# Mutations in a minibinder against Rhodobacter capsulatus UreE

The surface covered by the binder on the urease accessory protein UreE of Rhodobacter capsulatus centres on a run of basic residues, bordered by hydrophobic side chains and a glutamate. The binder is an 88-residue minibinder. All structures and binding effects described here are predicted by computation, and none has been measured.

Target sequence: MSLMHRASRVLPAGGWSGAADHIALDYEARFLRRKRLVAASGAEFLVDLPEVTNLRGGEAFALEDGRLIEVRCGLEPVLVVTGDLTRLAWHVGNRHTPCQIEPDRLLIRDDHVLETMLRGLGARVERRMEPFRPESGAYGSGRTMGHDHGPFHVHA

Starting binder: MFSFSRDLSPEEFREYLDAFREHLRRHYPGSPLGRQLLSVVNNADGLKNEDALIDRFAEKYGISESEALDFVSEVEQSIARELRRRAR

Backbone model:
């Protein structure tokens, strides 16, 4: 571990420039606390964050040696959903499902139960390999709302 | 949102170990590494933090610290994923 450069900070999108390297991470892989990773160059590094952090595409790991490693959203199985998007998005949101909203389609992660529900509502559903960038929560940037600290924090 | 670390209290670390124990039994019953880590978790007297868990796991089973960290990280991510799924 001492021979591997450590990343203890993540820089927000727009808050950095000039990354020398990058790493592609799918949705679940973007929830990190402590993990050994290999960047596109083959460089190994240790992510070592104080709490589980939801990394976003366009952010960068800041390594202790000054290097930046850009986070990119990796390809993963998604359902591409078309139809009455307003109504469909409401149903997806009602189930608290991460959802990427585009003018002419919705994306959700591949999920057979949700696929069946959406087809039952009249949606056209197609499985594809794409980067998945779900809508951020309503809280945006700013203050933490409540008791969400610790490695496995639990809400009542 | 990010917050900077704090050390887990003894109670929080016991909860951490309890979560590992339950999850390993439920989701890793056929994994040799899972059974080995479960043995360490079940005999966790004197362990105070995650680094100590990783060190004892590596030492007891003769695996590198990197391999031990990788597997503990995998289990931790699996637990966190399950908790996010149940919160939906």
């Amino acid at each position: 571990m001492s021979l591997m450069h450590r990343a203890s900070r993540v820089l927000p999108a727009g808050g950095w420039s000039g990354a020398a390297d990058h790493i592609a991470l799918d949705y679940e892989a973007r929830f990190l606390r402590r993990k050994r990773l290999v960047a596109a160059s083959g460089a190994e590094f240790l992510v070592d964050l104080p709490e589980v952090t939801n990394l976003r595409g366009g952010e960068a790991f800041a390594l202790e040696d000054g290097r930046l490693i850009e986070v990119r959203c990796g390809l993963e199985p998604v359902l591409v959903v078309t139809g009455d998007l307003t109504r469909l998005a409401w149903h997806v949101g009602n189930r608290h499902t991460p959802c990427q909203i585009e003018p002419d389609r919705l994306l959700i992660r591949d999920d057979h139960v949700l696929e069946t529900m959406l087809r039952g509502l009249g949606a056209r559903v197609e499985r594809r390999m794409e980067p998945f960038r779900p809508e951020s929560g309503a809280y945006g940037s700013g203050r933490t709302m409540g008791h969400d600290h610790g490695p496995f924090h639990v809400h009542a | 949102m990010f917050s900077f670390s704090r050390d887990l209290s003894p109670e929080e670390f016991r909860e951490y170990l309890d979560a590992f124990r339950e999850h390993l039994r439920r989701h890793y019953p056929g994994s040799p590494l899972g059974r080995q880590l479960l043995s360490v978790v079940n005999n966790a007297d004197g362990l105070k933090n995650e680094d100590a868990l990783i060190d004892r796991f590596a030492e007891k089973y003769g695996i590198s610290e990197s391999e031990a960290l990788d597997f503990v990280s995998e289990v931790e991510q699996s637990i966190a994923r399950e908790l996010r799924r149940r919160a939906r």

Initially, binder E50 and D51 in helix 3, with D70 and E76 in helix 4, form salt bridges to the target arginines R33, R34 and R36. Further along helix 4, R81 and R84 pair with target E28. Each variant is made from, and compared with, the best design so far, called the reference.

## Variant 1: S5G, G46Q, Q77D

Mutating S to G at position 5, G to Q at position 46 and Q to D at position 77 leaves predicted binding essentially unchanged. In helix 4, D77 trades hydrogen bonds to target K35 and the F31 backbone for a salt bridge with K35, plausibly an even exchange. The two loop positions make little or no contact, and the reference stands.

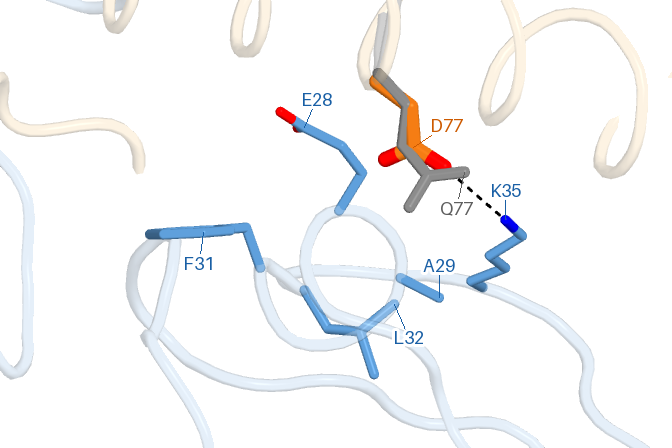
Q to D at position 77 near target F31 and K35, with the old side chain gray, the new one orange and target residues blue. In every panel, a dashed line is a polar contact in that particular model; the discussion ignores those that don't recur across predictions.

## Variant 2: F4M, S5Y, E50Q

With F to M at position 4, S to Y at position 5 and E to Q at position 50, the modelled interface deteriorates. The pose shifts and Y5 rests against target S8 and P50, but neutral Q50 loses the salt bridges to target R33 and R34. That loss may outweigh the new packing.

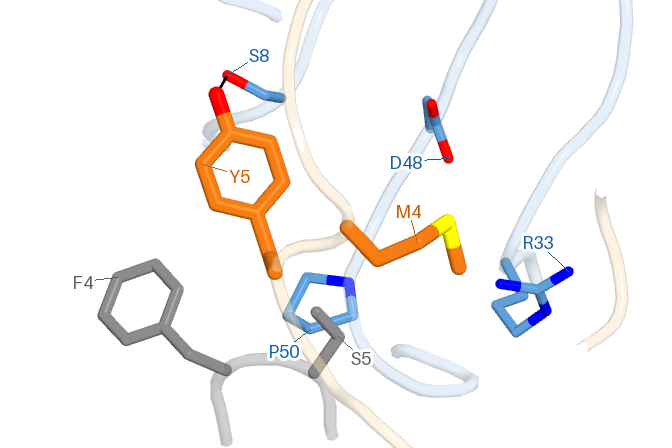
S to Y at position 5 and F to M at position 4, with target S8, R33 and P50.

## Variant 3: S3N, Q77D

The combination of S to N at position 3 and Q to D at position 77 comes out behind in the prediction. N3 gains hydrogen bonds to target E51 and V52, and D77 again pairs with target K35. However, the binder moves and its L69 leaves target L46, so the polar gains may cost hydrophobic contact.

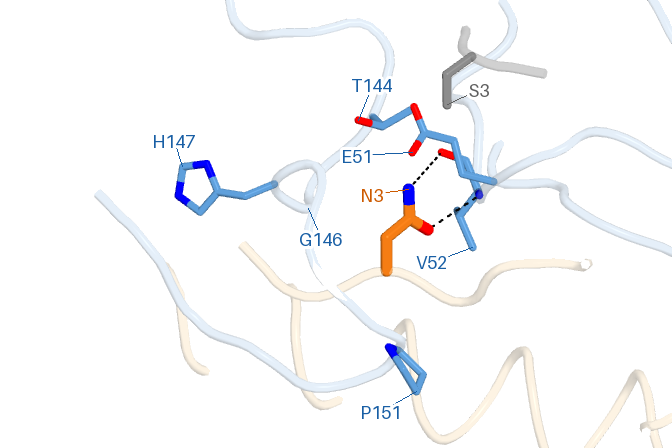
S to N at position 3 near target E51, V52 and P151, with the old binder superimposed on the new pose.

## Variant 4: F2H, R84W, R88D

Predicted binding is reduced by F to H at position 2, R to W at position 84 and R to D at position 88. Tryptophan keeps contact with target F31 but cannot replace the salt bridge to E28. Both W84 and D88 engage the target's C-terminal region in a shifted pose, apparently without compensating for lost packing at binder S66 and L69.

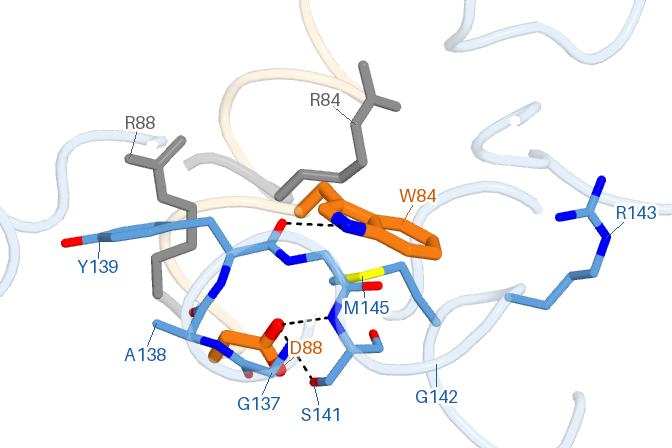
R to W at position 84 and R to D at position 88 near target Y139, G140 and S141, with the old binder overlaid on the new pose.

## Variant 5: G46Q, R56F, S73T

Changing G to Q at position 46, R to F at position 56 and S to T at position 73 reduces predicted binding. Only position 73, in helix 4, steadily touches the target. Serine there hydrogen-bonds to the target R34 backbone, whereas threonine merely lies against R34, perhaps because its extra methyl group misaligns the hydroxyl.

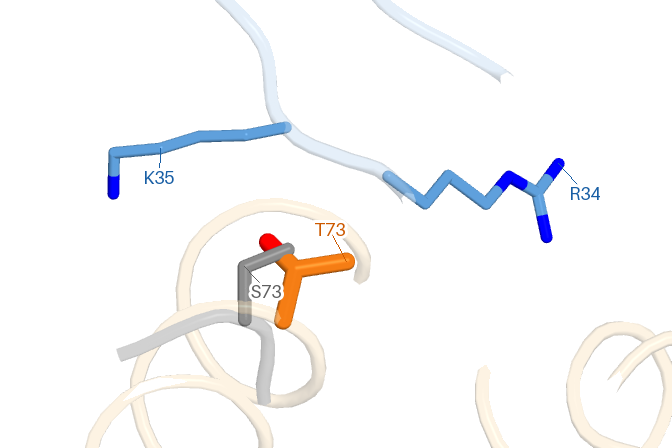
S to T at position 73 beside target R34 and K35.

## Variant 6: S3R, S5K, P29L

With S to R at position 3, S to K at position 5 and P to L at position 29, the modelled interface improves. K5 settles against target E51, binder F4 gains a backbone hydrogen bond with target V52, and binder R6 meets target P50. Positive charge near E51 may help seat the N-terminal loop, although no mutation is isolated. All three, including the noncontacting L29, enter the new reference.

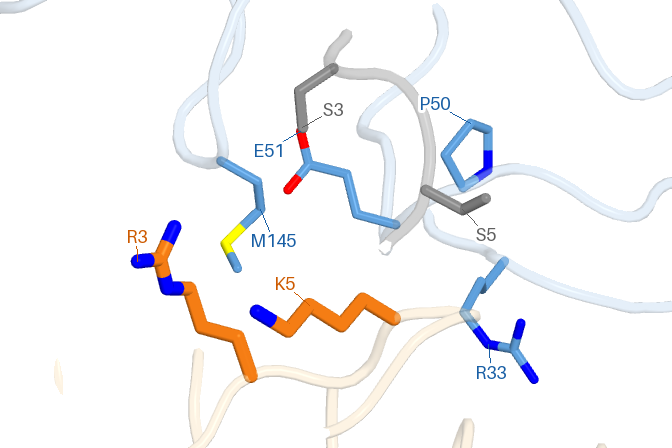
S to R at position 3 and S to K at position 5 near target P50 and E51, with the old binder superimposed on the new pose.

## Variant 7: K5V, L8M, S9D

Predicted binding is about the same after K to V at position 5, L to M at position 8 and S to D at position 9. Valine preserves the contact with target E51, suggesting that it does not require a positive charge. Binder positions 8 and 9 have no stable partners, and the reference is retained.

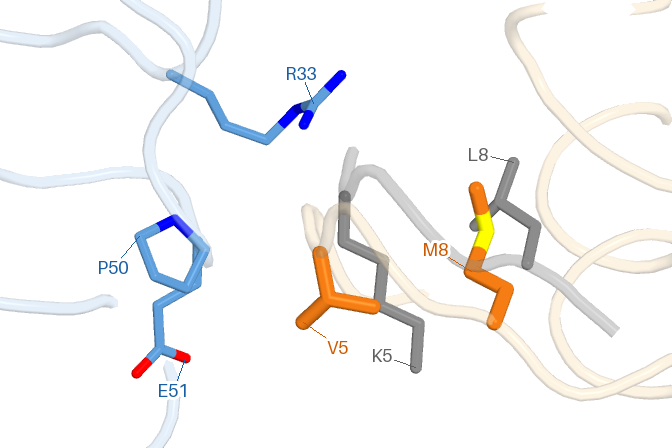
K to V at position 5 and L to M at position 8, with target R33, P50 and E51.

## Variant 8: R3S, R6S

Mutating R to S at positions 3 and 6 gives a variant that comes out level in the prediction and is not adopted. Binder position 6 loses a hydrogen bond to target D48 and its packing against P50, but keeps the backbone bond to P50. Relief of repulsion from the target's own R6 may offset those losses.

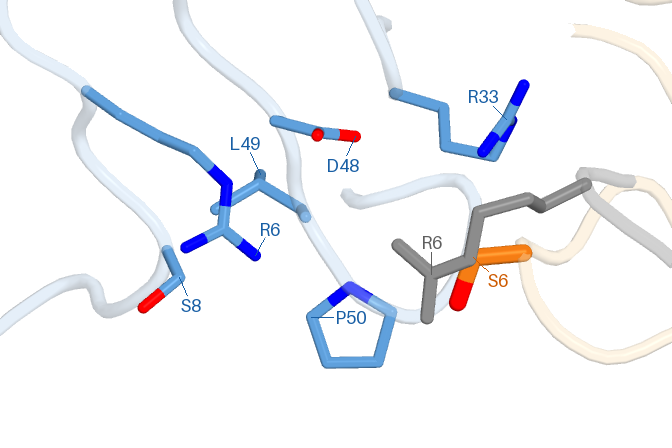
R to S at binder position 6 near target R6, D48 and P50.

## Variant 9: K5S, R6S, Q77D

Together, K to S at position 5, R to S at position 6 and Q to D at position 77 leave predicted binding unchanged. Both serines hydrogen-bond to the target P50 backbone, and D77 pairs with target K35. These gains seem to balance the bonds from binder F4 and R81 to target V52 and E28, lost as the pose shifts. The reference stays.

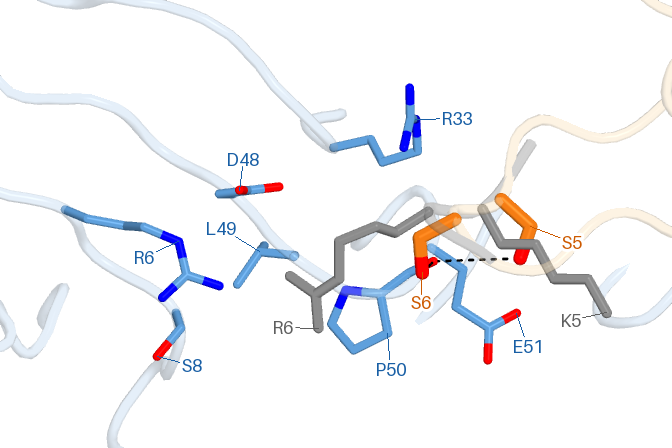
R to S at position 6 and K to S at position 5, with target D48, P50 and E51.

## Variant 10: R6S, S73E

With R to S at position 6 and S to E at position 73, predicted binding is greatly reduced. No reliable pose emerges, so contacts cannot explain the result. Because S6 is tolerated in two earlier variants, suspicion falls on E73, which may be too large for the place where serine meets the target R34 backbone.

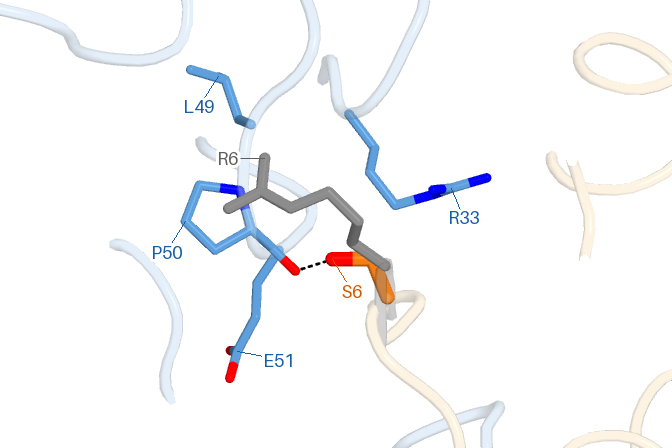
R to S at position 6 near target R33, P50 and E51, with the old binder overlaid on the new pose.

## Variant 11: R3S, K5S, L69F

The modelled interface deteriorates with R to S at position 3, K to S at position 5 and L to F at position 69. In helix 4, phenylalanine touches more target residues than leucine does, yet the pose shifts and the N-terminal loop loses its backbone bonds to target P50 and V52. Either the bulkier ring or the serines, which find new partners, could be responsible.

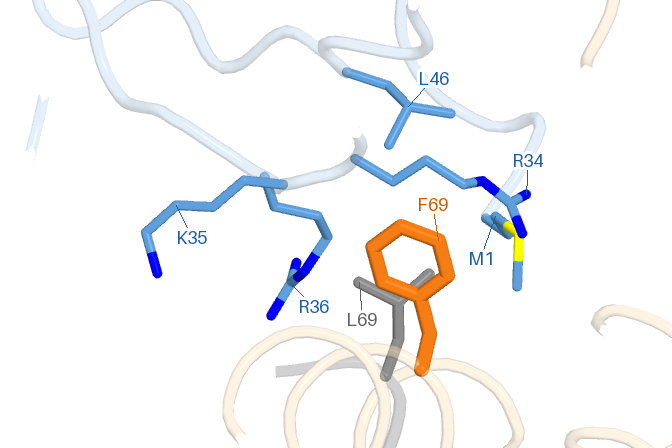
L to F at position 69 among target M1, R34, K35, R36 and L46.

## Variant 12: Q77N, R88Q

The pair Q to N at position 77 and R to Q at position 88 comes out ahead in the prediction. The shorter amide of N77 hydrogen-bonds to the backbone of target R33 and R34, while binder R81 takes over the bond to the target F31 backbone. Terminal Q88 exchanges target H96 for a hydrogen bond to Y27 and contact with P98. This richer network plausibly explains the gain, and both mutations are carried forward.

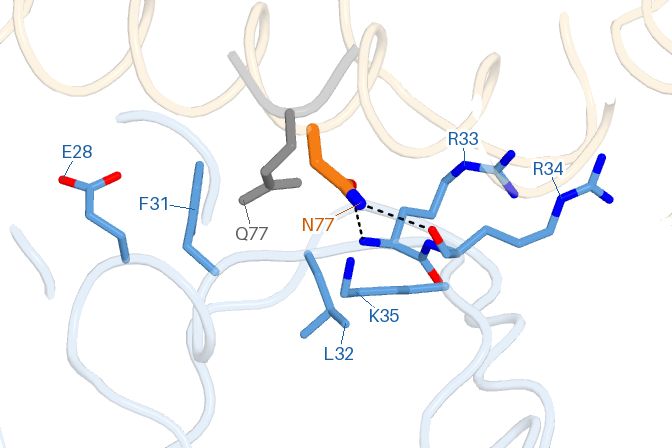
Q to N at position 77 beside target F31, L32, R33 and R34.

## Variant 13: R6A, I63L, S66E

Predicted binding is slightly improved by R to A at position 6, I to L at position 63 and S to E at position 66. A6 keeps both the backbone bond and the packing with target P50, without placing a positive charge near target R6. E66 in helix 4 lies against target R36, while L63 makes no lasting contact. Better charge matching may account for the small gain, and this variant becomes the reference.

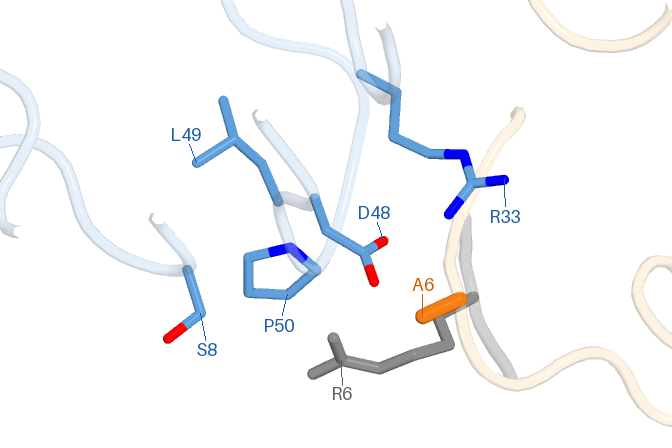
R to A at position 6 near target D48, L49 and P50.

## Variant 14: E66Y, D70F, Q88Y

After E to Y at position 66, D to F at position 70 and Q to Y at position 88, the modelled interface deteriorates sharply. Two acids facing target R36 disappear, along with the D70 salt bridge, and Y88 lacks the hydrogen bond to target Y27. In the shifted pose, binder D51 also loses its bridge to target R34. Aromatic rings appear to be poor substitutes for these polar contacts.

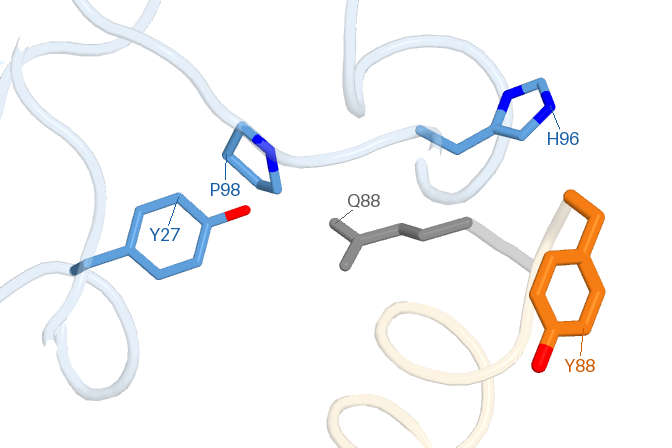
Q to Y at position 88 with target Y27, H96 and P98.

## Variant 15: F4E, R84F

The variant with F to E at position 4 and R to F at position 84 comes out far behind in the prediction. The binder adopts a different pose, without the backbone bond from position 4 to target V52 or the hydrogen bond from position 84 to target N54. Repulsion between E4 and target E51 may contribute, as may the removal of arginine's polar tip.

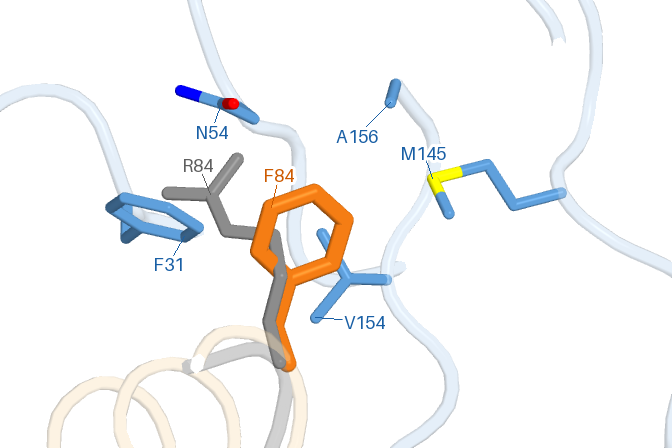
R to F at position 84 near target F31, N54 and M145, with the old binder superimposed on the new pose.

## Variant 16: R25L, E59S

Mutating R to L at position 25 and E to S at position 59 leaves predicted binding essentially unchanged. These positions, in helices 1 and 3, make no persistent target contact before or after, and neither mutation is kept.

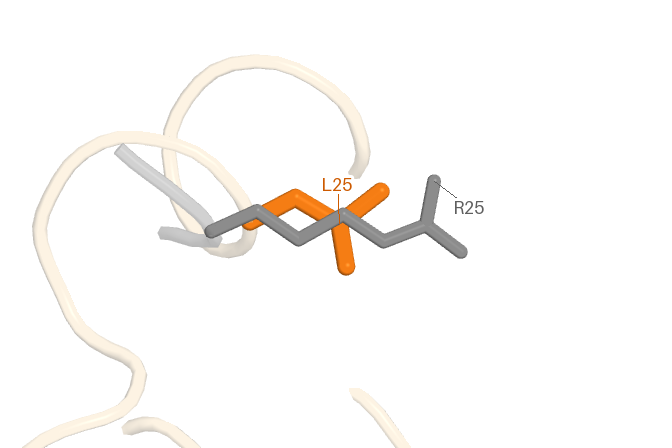
R to L at position 25, with no target residue close enough to draw.

## The final design

Variant 13 is the best design overall and comes out far ahead of the start in the prediction, with a confidently modelled interface. It carries R3, K5 and L29 from variant 6, N77 and Q88 from variant 12, and its own A6, L63 and E66.

Final binder: MFRFKADLSPEEFREYLDAFREHLRRHYLGSPLGRQLLSVVNNADGLKNEDALIDRFAEKYGLSEEEALDFVSEVENSIARELRRRAQ

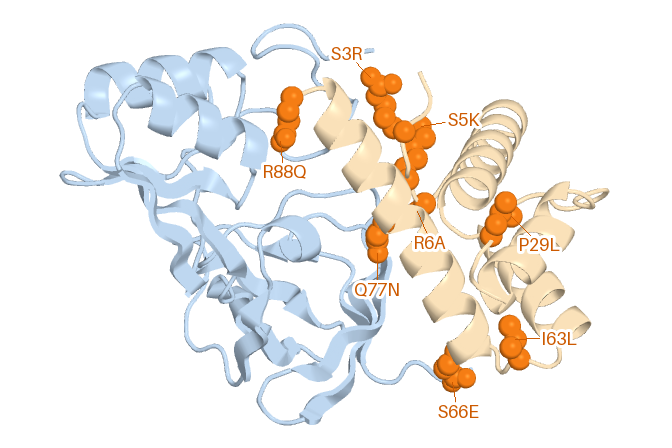
The final complex, with the target pale blue, the binder pale orange and side chains that differ from the start as orange spheres.

## What this surface asks of a binder

The predictions favor acidic binder residues at positions 50, 51, 66, 70 and 76, facing target R33, R34 and R36. Along helix 4 they favor leucine at 69, a small serine at 73, a short amide at 77 to reach the target backbone, and arginines at 81, 84 and 85 around target E28 and F31. Glutamine at 88 adds a bond to target Y27. Binder positions 4 to 6 hold target P50 to V52 largely through backbone bonds, and positions 5 and 6 accept several side chains.

Since mutations are tested in groups, the individual liabilities remain inferences. The predictions disfavor designs that neutralize position 50 or 70, enlarge position 73, put an acid at 4, or place aromatic rings at 66, 69, 70 or 84. They also give little reward for new contacts with the target's C-terminal region when those come at the expense of the central interface.